The target is a nitroreductase family deazaflavin-dependent oxidoreductase from Actinomycetota.

Target sequence: MPPDAPQANSPFWWIWERATTVHSAAYKLSNGRVGGKAYGVPVVLVDSVGRKSGKRRTHPLLCDEQGENIVIVASKGGVDKHPAWYHNLKASPETKINWRGENRRVRARETEGAERQRLWDRMAEVYPTYNQYQSRTERQIPVIVLEPAA

Starting nanobody, numbered sequentially rather than by an antibody scheme: QVQLQESGGGLVAAGGSLRLSCAASGNTFSNYLVGWYRQAPGKERELVASILFDGLAYYADSVKGRFTISRDNAKNTVYLAMASLKPEDTAVYYCAAAPIRGYVTLYLAEKDVDYWGQGTQVTVSS

Predicted structure:
């Protein structure tokens, strides 16, 4: 899980940062061939800017490619709280992603209603474990579209 | 449910090698971040190595260059090849698995582990 920890230099945070650095480097150097899929589901690297720290952090996330758009889900494994990267993206929705080696500027948009449900259903089709995660929480798990920025 | 079975532990002289195996049953390992923890007497359990479905791996500094984690998804098995063993490597080694929860990470946090193996003893004599 991405850390929500208030202590930036805790053993969990330090190890997490090192593991993420290894993943991001391998992904970028291989143009997404290494670390670019989990369970047949593609992975995108999404940057967010910390609301408190102002620091840019990179998140490898399961995703679905839809034309020029990339769809991600803020599941946090069914925990009742949204992940920190979700809140950070809401606060700073224009950011960078790396998709299979290509850096792109994007704007994050949270989906609602029928659009949200359609995209959720597609994500749950490719990764059915998301239905388990939704069953563990009363919160509706957000579905975010990363659109190309102008 | 996933059930994990370790094997390959034992007694080995310093400088020697061992290969640990962790076989999964019940469900496919391909849906999991898998890794190895170890716990030496009187010490906290520590992450040794972890591996994603496609073979991308993370290693603790204490084992880099000496240990290699690998997986065979067709056999639902993860391996830890341990070389240049030191007495400090003496510990019970545990296989651990956590499902991917949307965020993909090589850090197999203890709190996120859904399944633990029973442990296998590795003893490195000086």
């Amino acid at each position: 899980m991405p850390p929500d920890a208030p202590q930036a230099n805790s053993p969990f945070w330090w190890i997490w940062e090192r593991a993420t650095t290894v993943h991001s480097a391998a992904y970028k150097l291989s143009n997404g061939r290494v670390g670019g899929k989990a369970y047949g589901v593609p992975v995108v690297l999404v940057d967010s800017v910390g609301r408190k720290s102002g620091k840019r952090r990179t998140h490898p996330l399961l995703c679905d490619e839809q034309g020029e758009n990339i769809v991600i889900v803020a599941s946090k494994g069914g925990v009742d709280k949204h992940p920190a990267w979700y809140h950070n993206l809401k606060a700073s929705p224009e950011t960078k992603i790396n998709w299979r080696g290509e850096n792109r500027r994007v704007r994050a948009r949270e989906t609602e209603g029928a659009e949200r449900q359609r995209l959720w259903d597609r994500m749950a089709e490719v990764y059915p474990t998301y239905n388990q995660y939704q069953s563990r929480t009363e919160r509706q798990i957000p579905v975010i579209v990363l659109e190309p920025a102008a | 449910q996933v059930q994990l079975q370790e094997s390959g532990g034992g007694l080995v002289a310093a400088g020697g090698s061992l290969r640990l195996s962790c076989a999964a049953s019940g469900n496919t390992f391909s849906n999991y971040l898998v890794g190895w923890y170890r716990q030496a007497p009187g010490k906290e359990r520590e992450l040794v190595a972890s591996i994603l479905f496609d073979g991308l791996a993370y290693y603790a500094d204490s084992v880099k260059g000496r240990f290699t984690i690998s997986r065979d998804n067709a056999k639902n098995t993860v391996y830890l090849a341990m070389a240049s063993l030191k007495p400090e490597d003496t510990a019970v080694y545990y296989c651990a698995a956590a499902p991917i929860r949307g965020y993909v990470t090589l850090y197999l946090a203890e709190k996120d582990v859904d399944y633990w193996g029973q442990g296998t003893q590795v003893t490195v004599s000086s």

Every structure and effect on binding here is a computed estimate, presumably reasonable but never measured.

The F53->G, R101->E, T105->F form of the binder is predicted to grip the target less tightly than the starting design, which remains the running best. Binder R101, in CDR3, lies against target K76, G77 and Y133 and hydrogen-bonds to S75 through its backbone, while the other two positions only graze the target. Glutamate may disturb that fit, but the variant cannot be placed reliably.

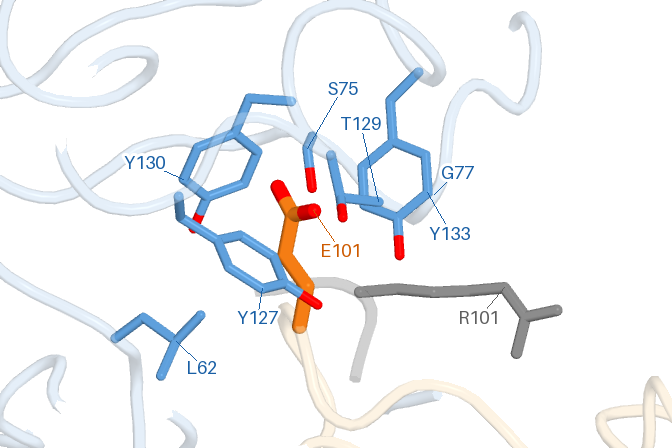
R101->E near target S75, G77 and Y133, overlaid on the earlier pose, with the old side chain gray, the new one orange and target residues blue. Here and below, any dashes link polar atoms that lie close in one sampled model; the description keeps to bonds found in a majority of the models.

The Y58->H, R101->M, Y103->I variant is expected to engage the target less strongly than the running best does. Binder Y58 rests on the target helix at I15, R18 and A19, and binder Y103 meets target W16, H59, P60, L61 and W85. Smaller side chains may cover these surfaces less well, although the new pose is uncertain.

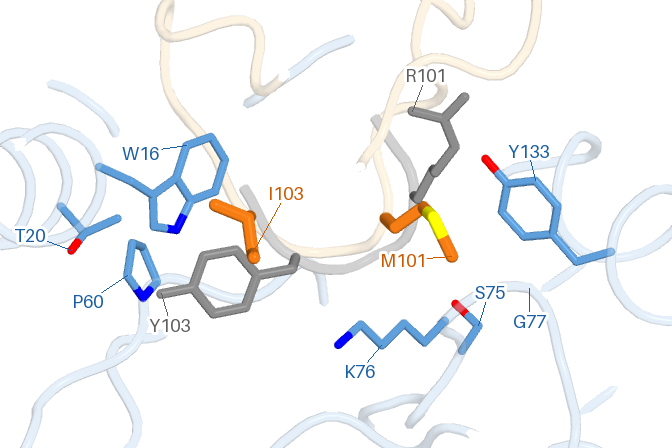
Y103->I and R101->M near target W16, P60, K76 and Y133.

It seems from the prediction that the D54->G, I100->P, D112->K variant binds far less strongly than the running best. The backbone of binder I100 hydrogen-bonds to target Y127 and Y133, and the two aspartates bond to the target backbone at G35 and M1. Proline lacks an amide hydrogen and both carboxylates are gone, so any of these bonds could suffer; no dependable pose shows which.

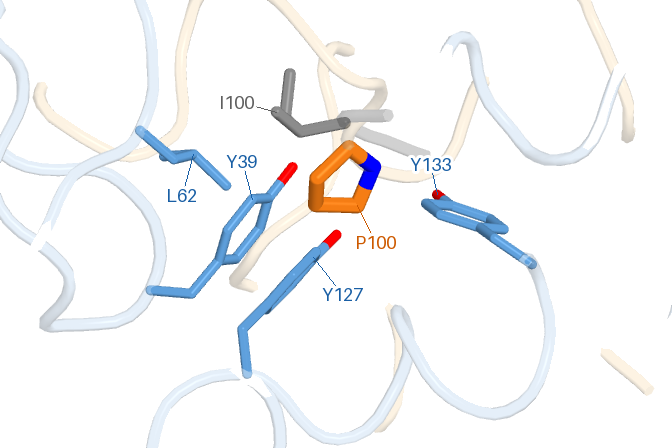
I100->P, overlaid on the earlier pose, near target Y39, L62, Y127 and Y133.

The modelled complex with the binder bearing P99->K, Y103->E and V104->I is likely tighter than with the running best. Binder K99 gains a hydrogen bond to target Q132, and binder E103 trades some of tyrosine's broad packing for one to target H59. The larger I104 keeps valine's contacts and also reaches target V43. Together these gains apparently outweigh some lost contact with target Y39 and H23, and all three mutations carry forward.

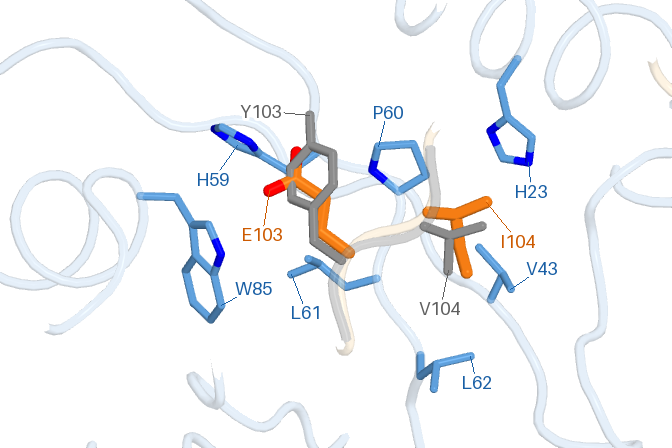
Y103->E and V104->I among target H23, V43, H59 and L61.

The T28->S, I100->L, K111->N form is predicted to grip the target more tightly, and becomes the running best. Binder L100 keeps its backbone bonds and its contact with target L62 while adding packing against target Y127, and binder L106 regains target H23. Positions 28 and 111 make little or no contact, so leucine's shape is a plausible cause, though it is not tested alone.

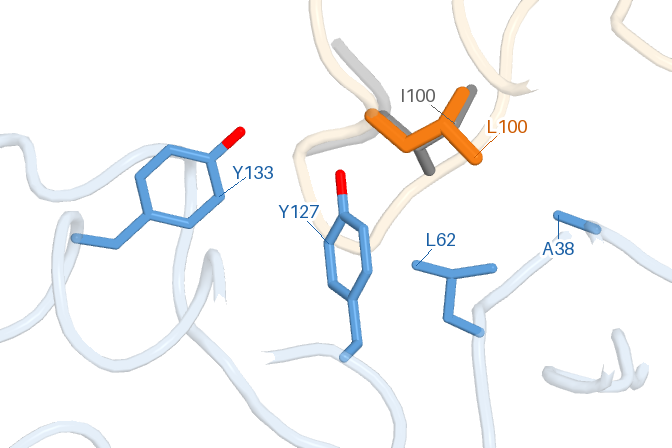
I100->L beside target L62, Y127 and Y133.

The S30->Y, L100->F, Y107->W variant is computed to engage the target far less strongly than the running best does. Binder S30 hydrogen-bonds to target Y39, and binder Y107 leans on target F12 and I15. All three mutations add bulk where contact already exists, which suggests crowding, but the variant's placement is unresolved.

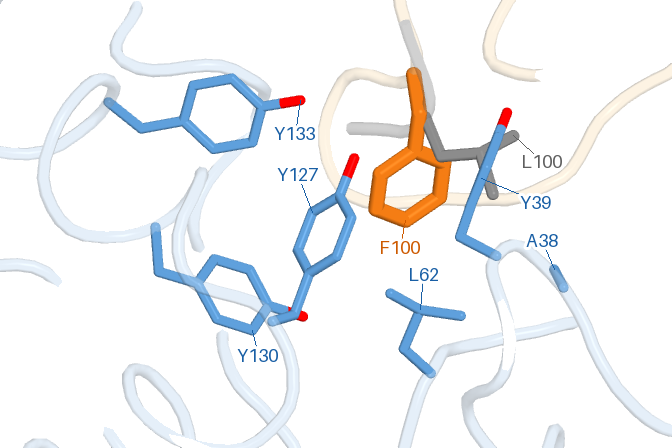
L100->F near target Y39, L62, Y127 and Y130.

The F53->N, K99->P, Y107->K variant appears, as modelled, to bind far less strongly than the running best. It removes the rings that rest on target K37 and A38 and on target F12 and I15, along with the lysine bonded to target Q132. Lost aromatic packing may be responsible, though no trustworthy pose confirms it.

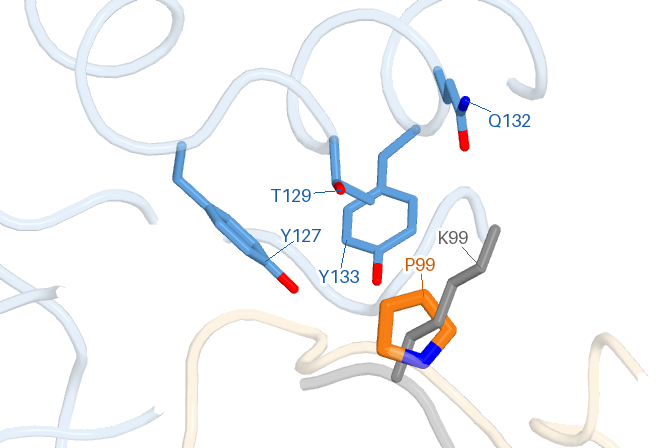
K99->P near target T129, Q132 and Y133.

With the binder bearing F53->I, D54->Y and T105->W, the complex is expected to be far looser than with the running best. Binder D54 bonds to the backbone of target G35, and binder T105 sits against target W16. Large rings may not fit where these short polar side chains do, but the new contacts cannot be established.

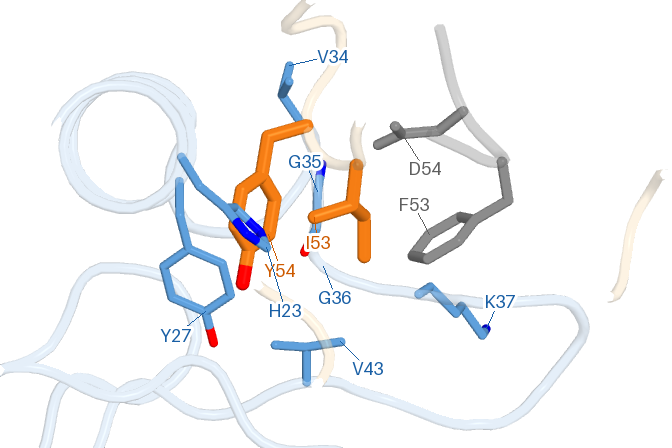
D54->Y and F53->I, overlaid on the earlier pose, near target V34, G35 and K37.

The F29->I, Y107->K, A109->K form is predicted to grip the target far less tightly, and has no reliable pose. Of the three original residues, only Y107 makes lasting contact. A charged lysine is probably a poor partner for the hydrophobic target residues F12 and I15, although the other mutations may contribute.

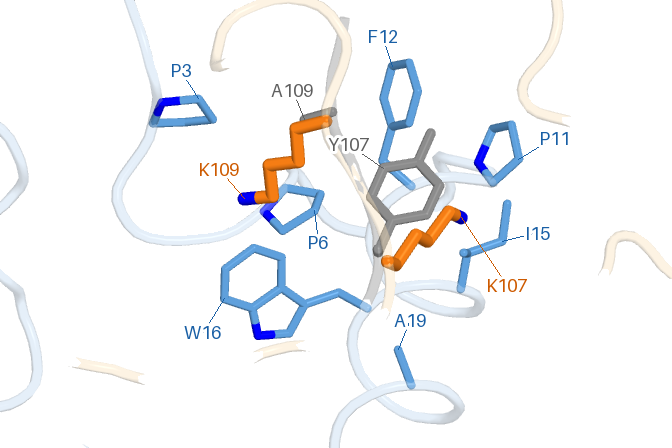
Y107->K and A109->K, overlaid on the earlier pose, near target F12, I15 and W16.

The N31->F variant is computed to engage the target less strongly than the running best does. The new CDR1 ring keeps contact with target Y39 and adds A38, while binder E103 picks up target W16. These added contacts do not explain the decline.

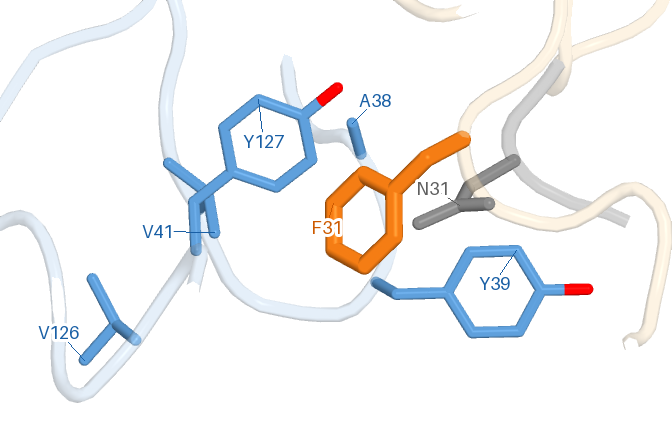
N31->F beside target A38, Y39 and Y127.

It seems from the prediction that the T105->N variant binds far more strongly than the running best. Threonine simply rests against target W16. Asparagine keeps that contact and adds hydrogen bonds to the W16 backbone and to target T20. Its amide reaches farther than threonine's hydroxyl, which probably lets it meet these polar groups on the helix. Although binder I104 loses contact with target L62, N105 carries forward.

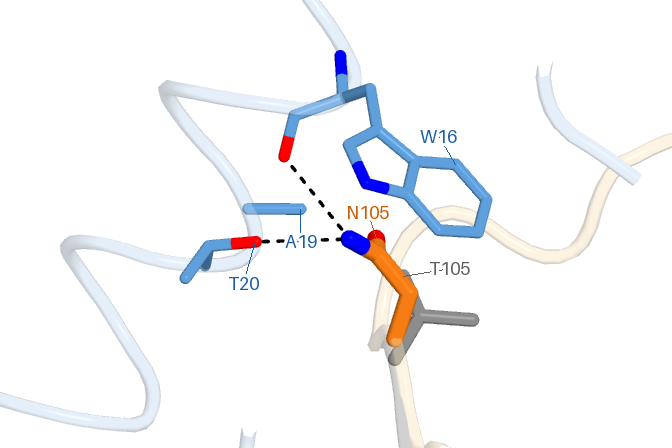
T105->N against target W16, A19 and T20.

The modelled complex with the binder bearing L100->Y, N105->S and L106->F is likely far looser than with the running best. Binder Y100 gains packing against target Y39, Y127 and Y130 and a bond to the target L62 backbone. However, the short S105 loses asparagine's hydrogen bonds, F106 exchanges target H23 for A19, and the salt bridge from binder D61 to target R18 disappears. Losses along the helix apparently outweigh the gains.

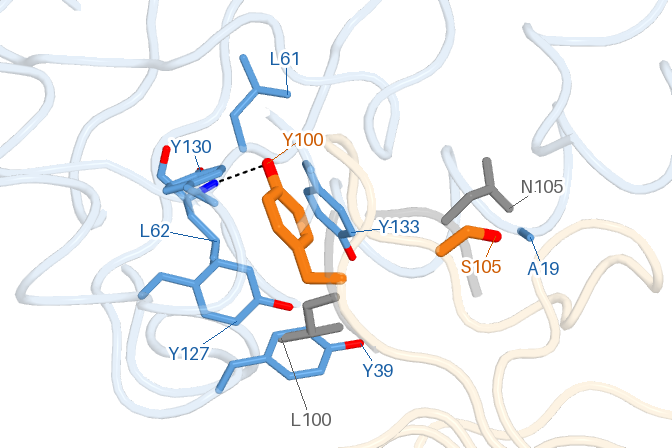
L100->Y and N105->S near target A19, Y39, L62 and Y130.

The L52->R, L100->K, I104->R form is predicted to grip the target far less tightly. Binder L100 touches target L62, binder I104 nestles against target H23 and V43, and binder L52 only brushes the surface. Burying positive charges in place of these hydrophobic residues is probably costly, though no clear pose emerges.

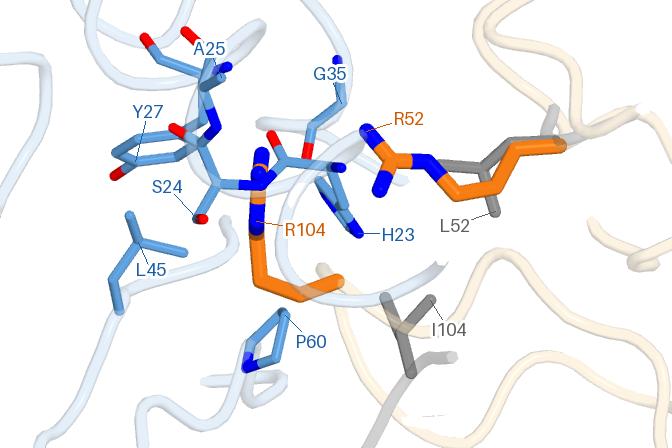
I104->R and L52->R, overlaid on the earlier pose, near target H23, G35 and P60.

The D54->E, R101->P, D112->E variant is expected to engage the target far less strongly than the running best does. Lengthening the aspartates may misalign their bonds to target G35 and M1, and proline may distort CDR3 where it meets target G77 and Y133. With the pose uncertain, both remain conjecture.

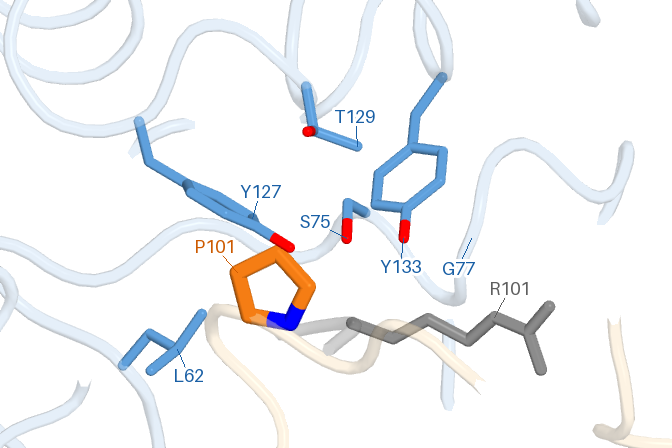
R101->P, overlaid on the earlier pose, near target S75, G77 and Y133.

The F29->I variant appears, as modelled, to bind about as strongly as the running best, and is not kept. Neither side chain makes sustained contact with the target. This suggests that the earlier drop involving F29->I owes more to the accompanying lysines.

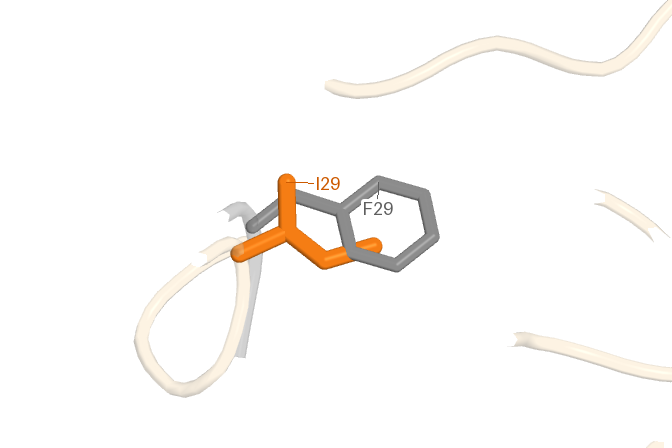
F29->I, with no target residue close enough to draw.

With the binder bearing N31->F, F53->D and E110->P, the complex is expected to be tighter than with the running best. Binder F31 spans target Y39 and Y127, binder D53 hydrogen-bonds to the Y39 backbone, and P110 makes no lasting contact. The backbones of binder F29 and Y32 also gain bonds to target Y39, while binder K99 loses its bond to target Q132. Since N31->F alone is unfavorable on an earlier design, the ring's value may depend on its neighbors. All three mutations carry forward.

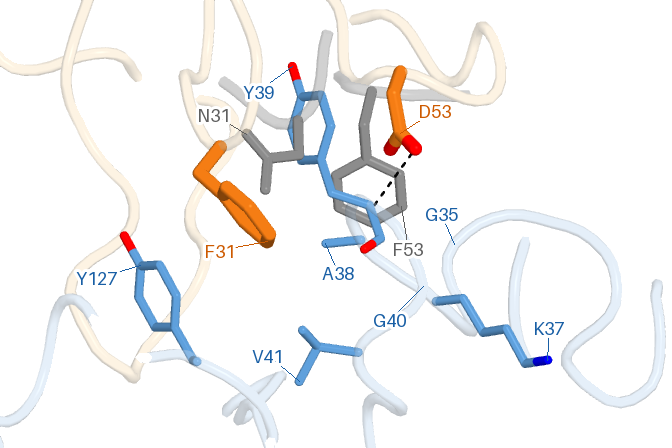
F53->D and N31->F around target A38, Y39 and Y127.

The D54->E, R101->E, N111->S form is predicted to grip the target far less tightly. Binder N111 has no regular partner, so suspicion falls on D54, bonded to target G35, and R101, which lies on target G77 and Y133. The variant cannot be positioned well enough to separate their effects.

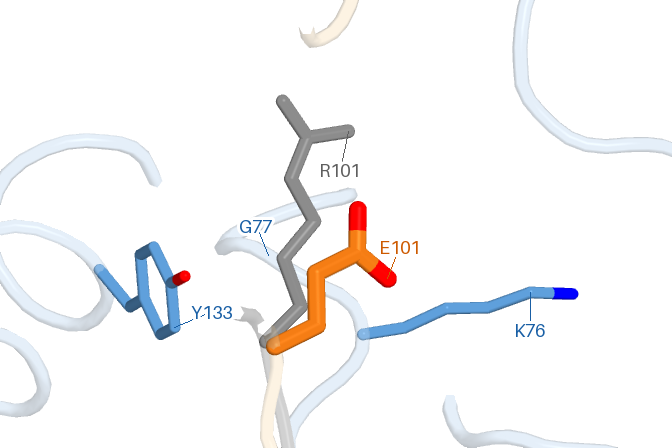
R101->E near target K76, G77 and Y133.

The F31->L, D54->Q, L100->I variant is computed to engage the target less strongly than the running best does. Binder positions 31 and 100 both stop packing against target Y127, Q54 loses the bond to target G35, and binder F29 and R71 lose theirs to target Y39. New contacts elsewhere in CDR3 apparently do not compensate.

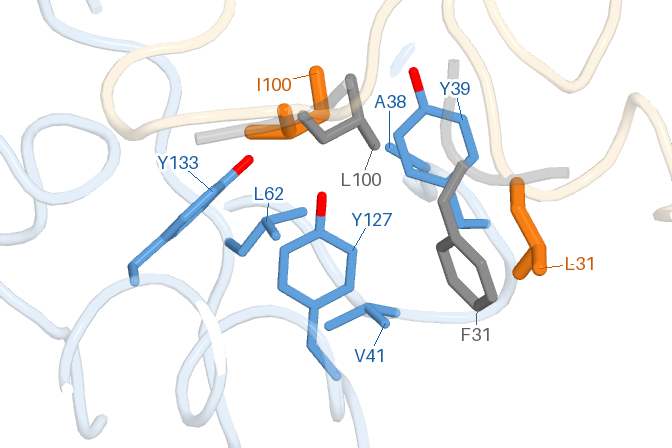
L100->I and F31->L near target Y39, L62 and Y127.

The best design overall carries T28->S, N31->F, F53->D, P99->K, I100->L, Y103->E, V104->I, T105->N, E110->P and K111->N, and is predicted to bind far more strongly than the starting nanobody.

Final sequence: QVQLQESGGGLVAAGGSLRLSCAASGNSFSFYLVGWYRQAPGKERELVASILDDGLAYYADSVKGRFTISRDNAKNTVYLAMASLKPEDTAVYYCAAAKLRGEINLYLAPNDVDYWGQGTQVTVSS

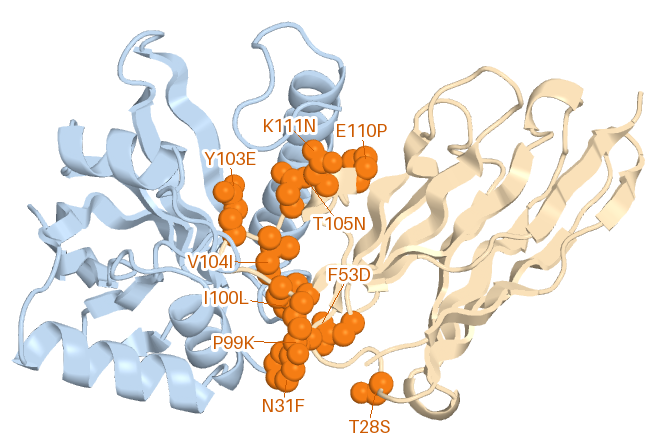
The whole final complex, with the target pale blue, the binder pale orange and side chains that differ from the start as orange spheres.

The predictions favor a binder whose CDR3 combines moderate hydrophobic bulk with well-placed hydrogen bonds. The clearest preference is asparagine at 105, bonding to target W16 and T20. Leucine at 100, glutamate at 103 and isoleucine at 104 are supported in combination with other mutations, and backbone bonds from this stretch tie it to target P60, L62, S75, Y127 and Y133. Around that core, binder F31 and D53 together hold target Y39, while binder Y58 and Y107 cover the target helix from F12 to A19.

The predictions also favor keeping binder D54, R101 and Y107, since every variant replacing one fares worse, though always alongside other mutations. With the same caution, they disfavor rings or proline at 100, positive charge at 100 or 104, and bulky aromatics or serine at 105. Extra contacts alone do not guarantee stronger predicted binding.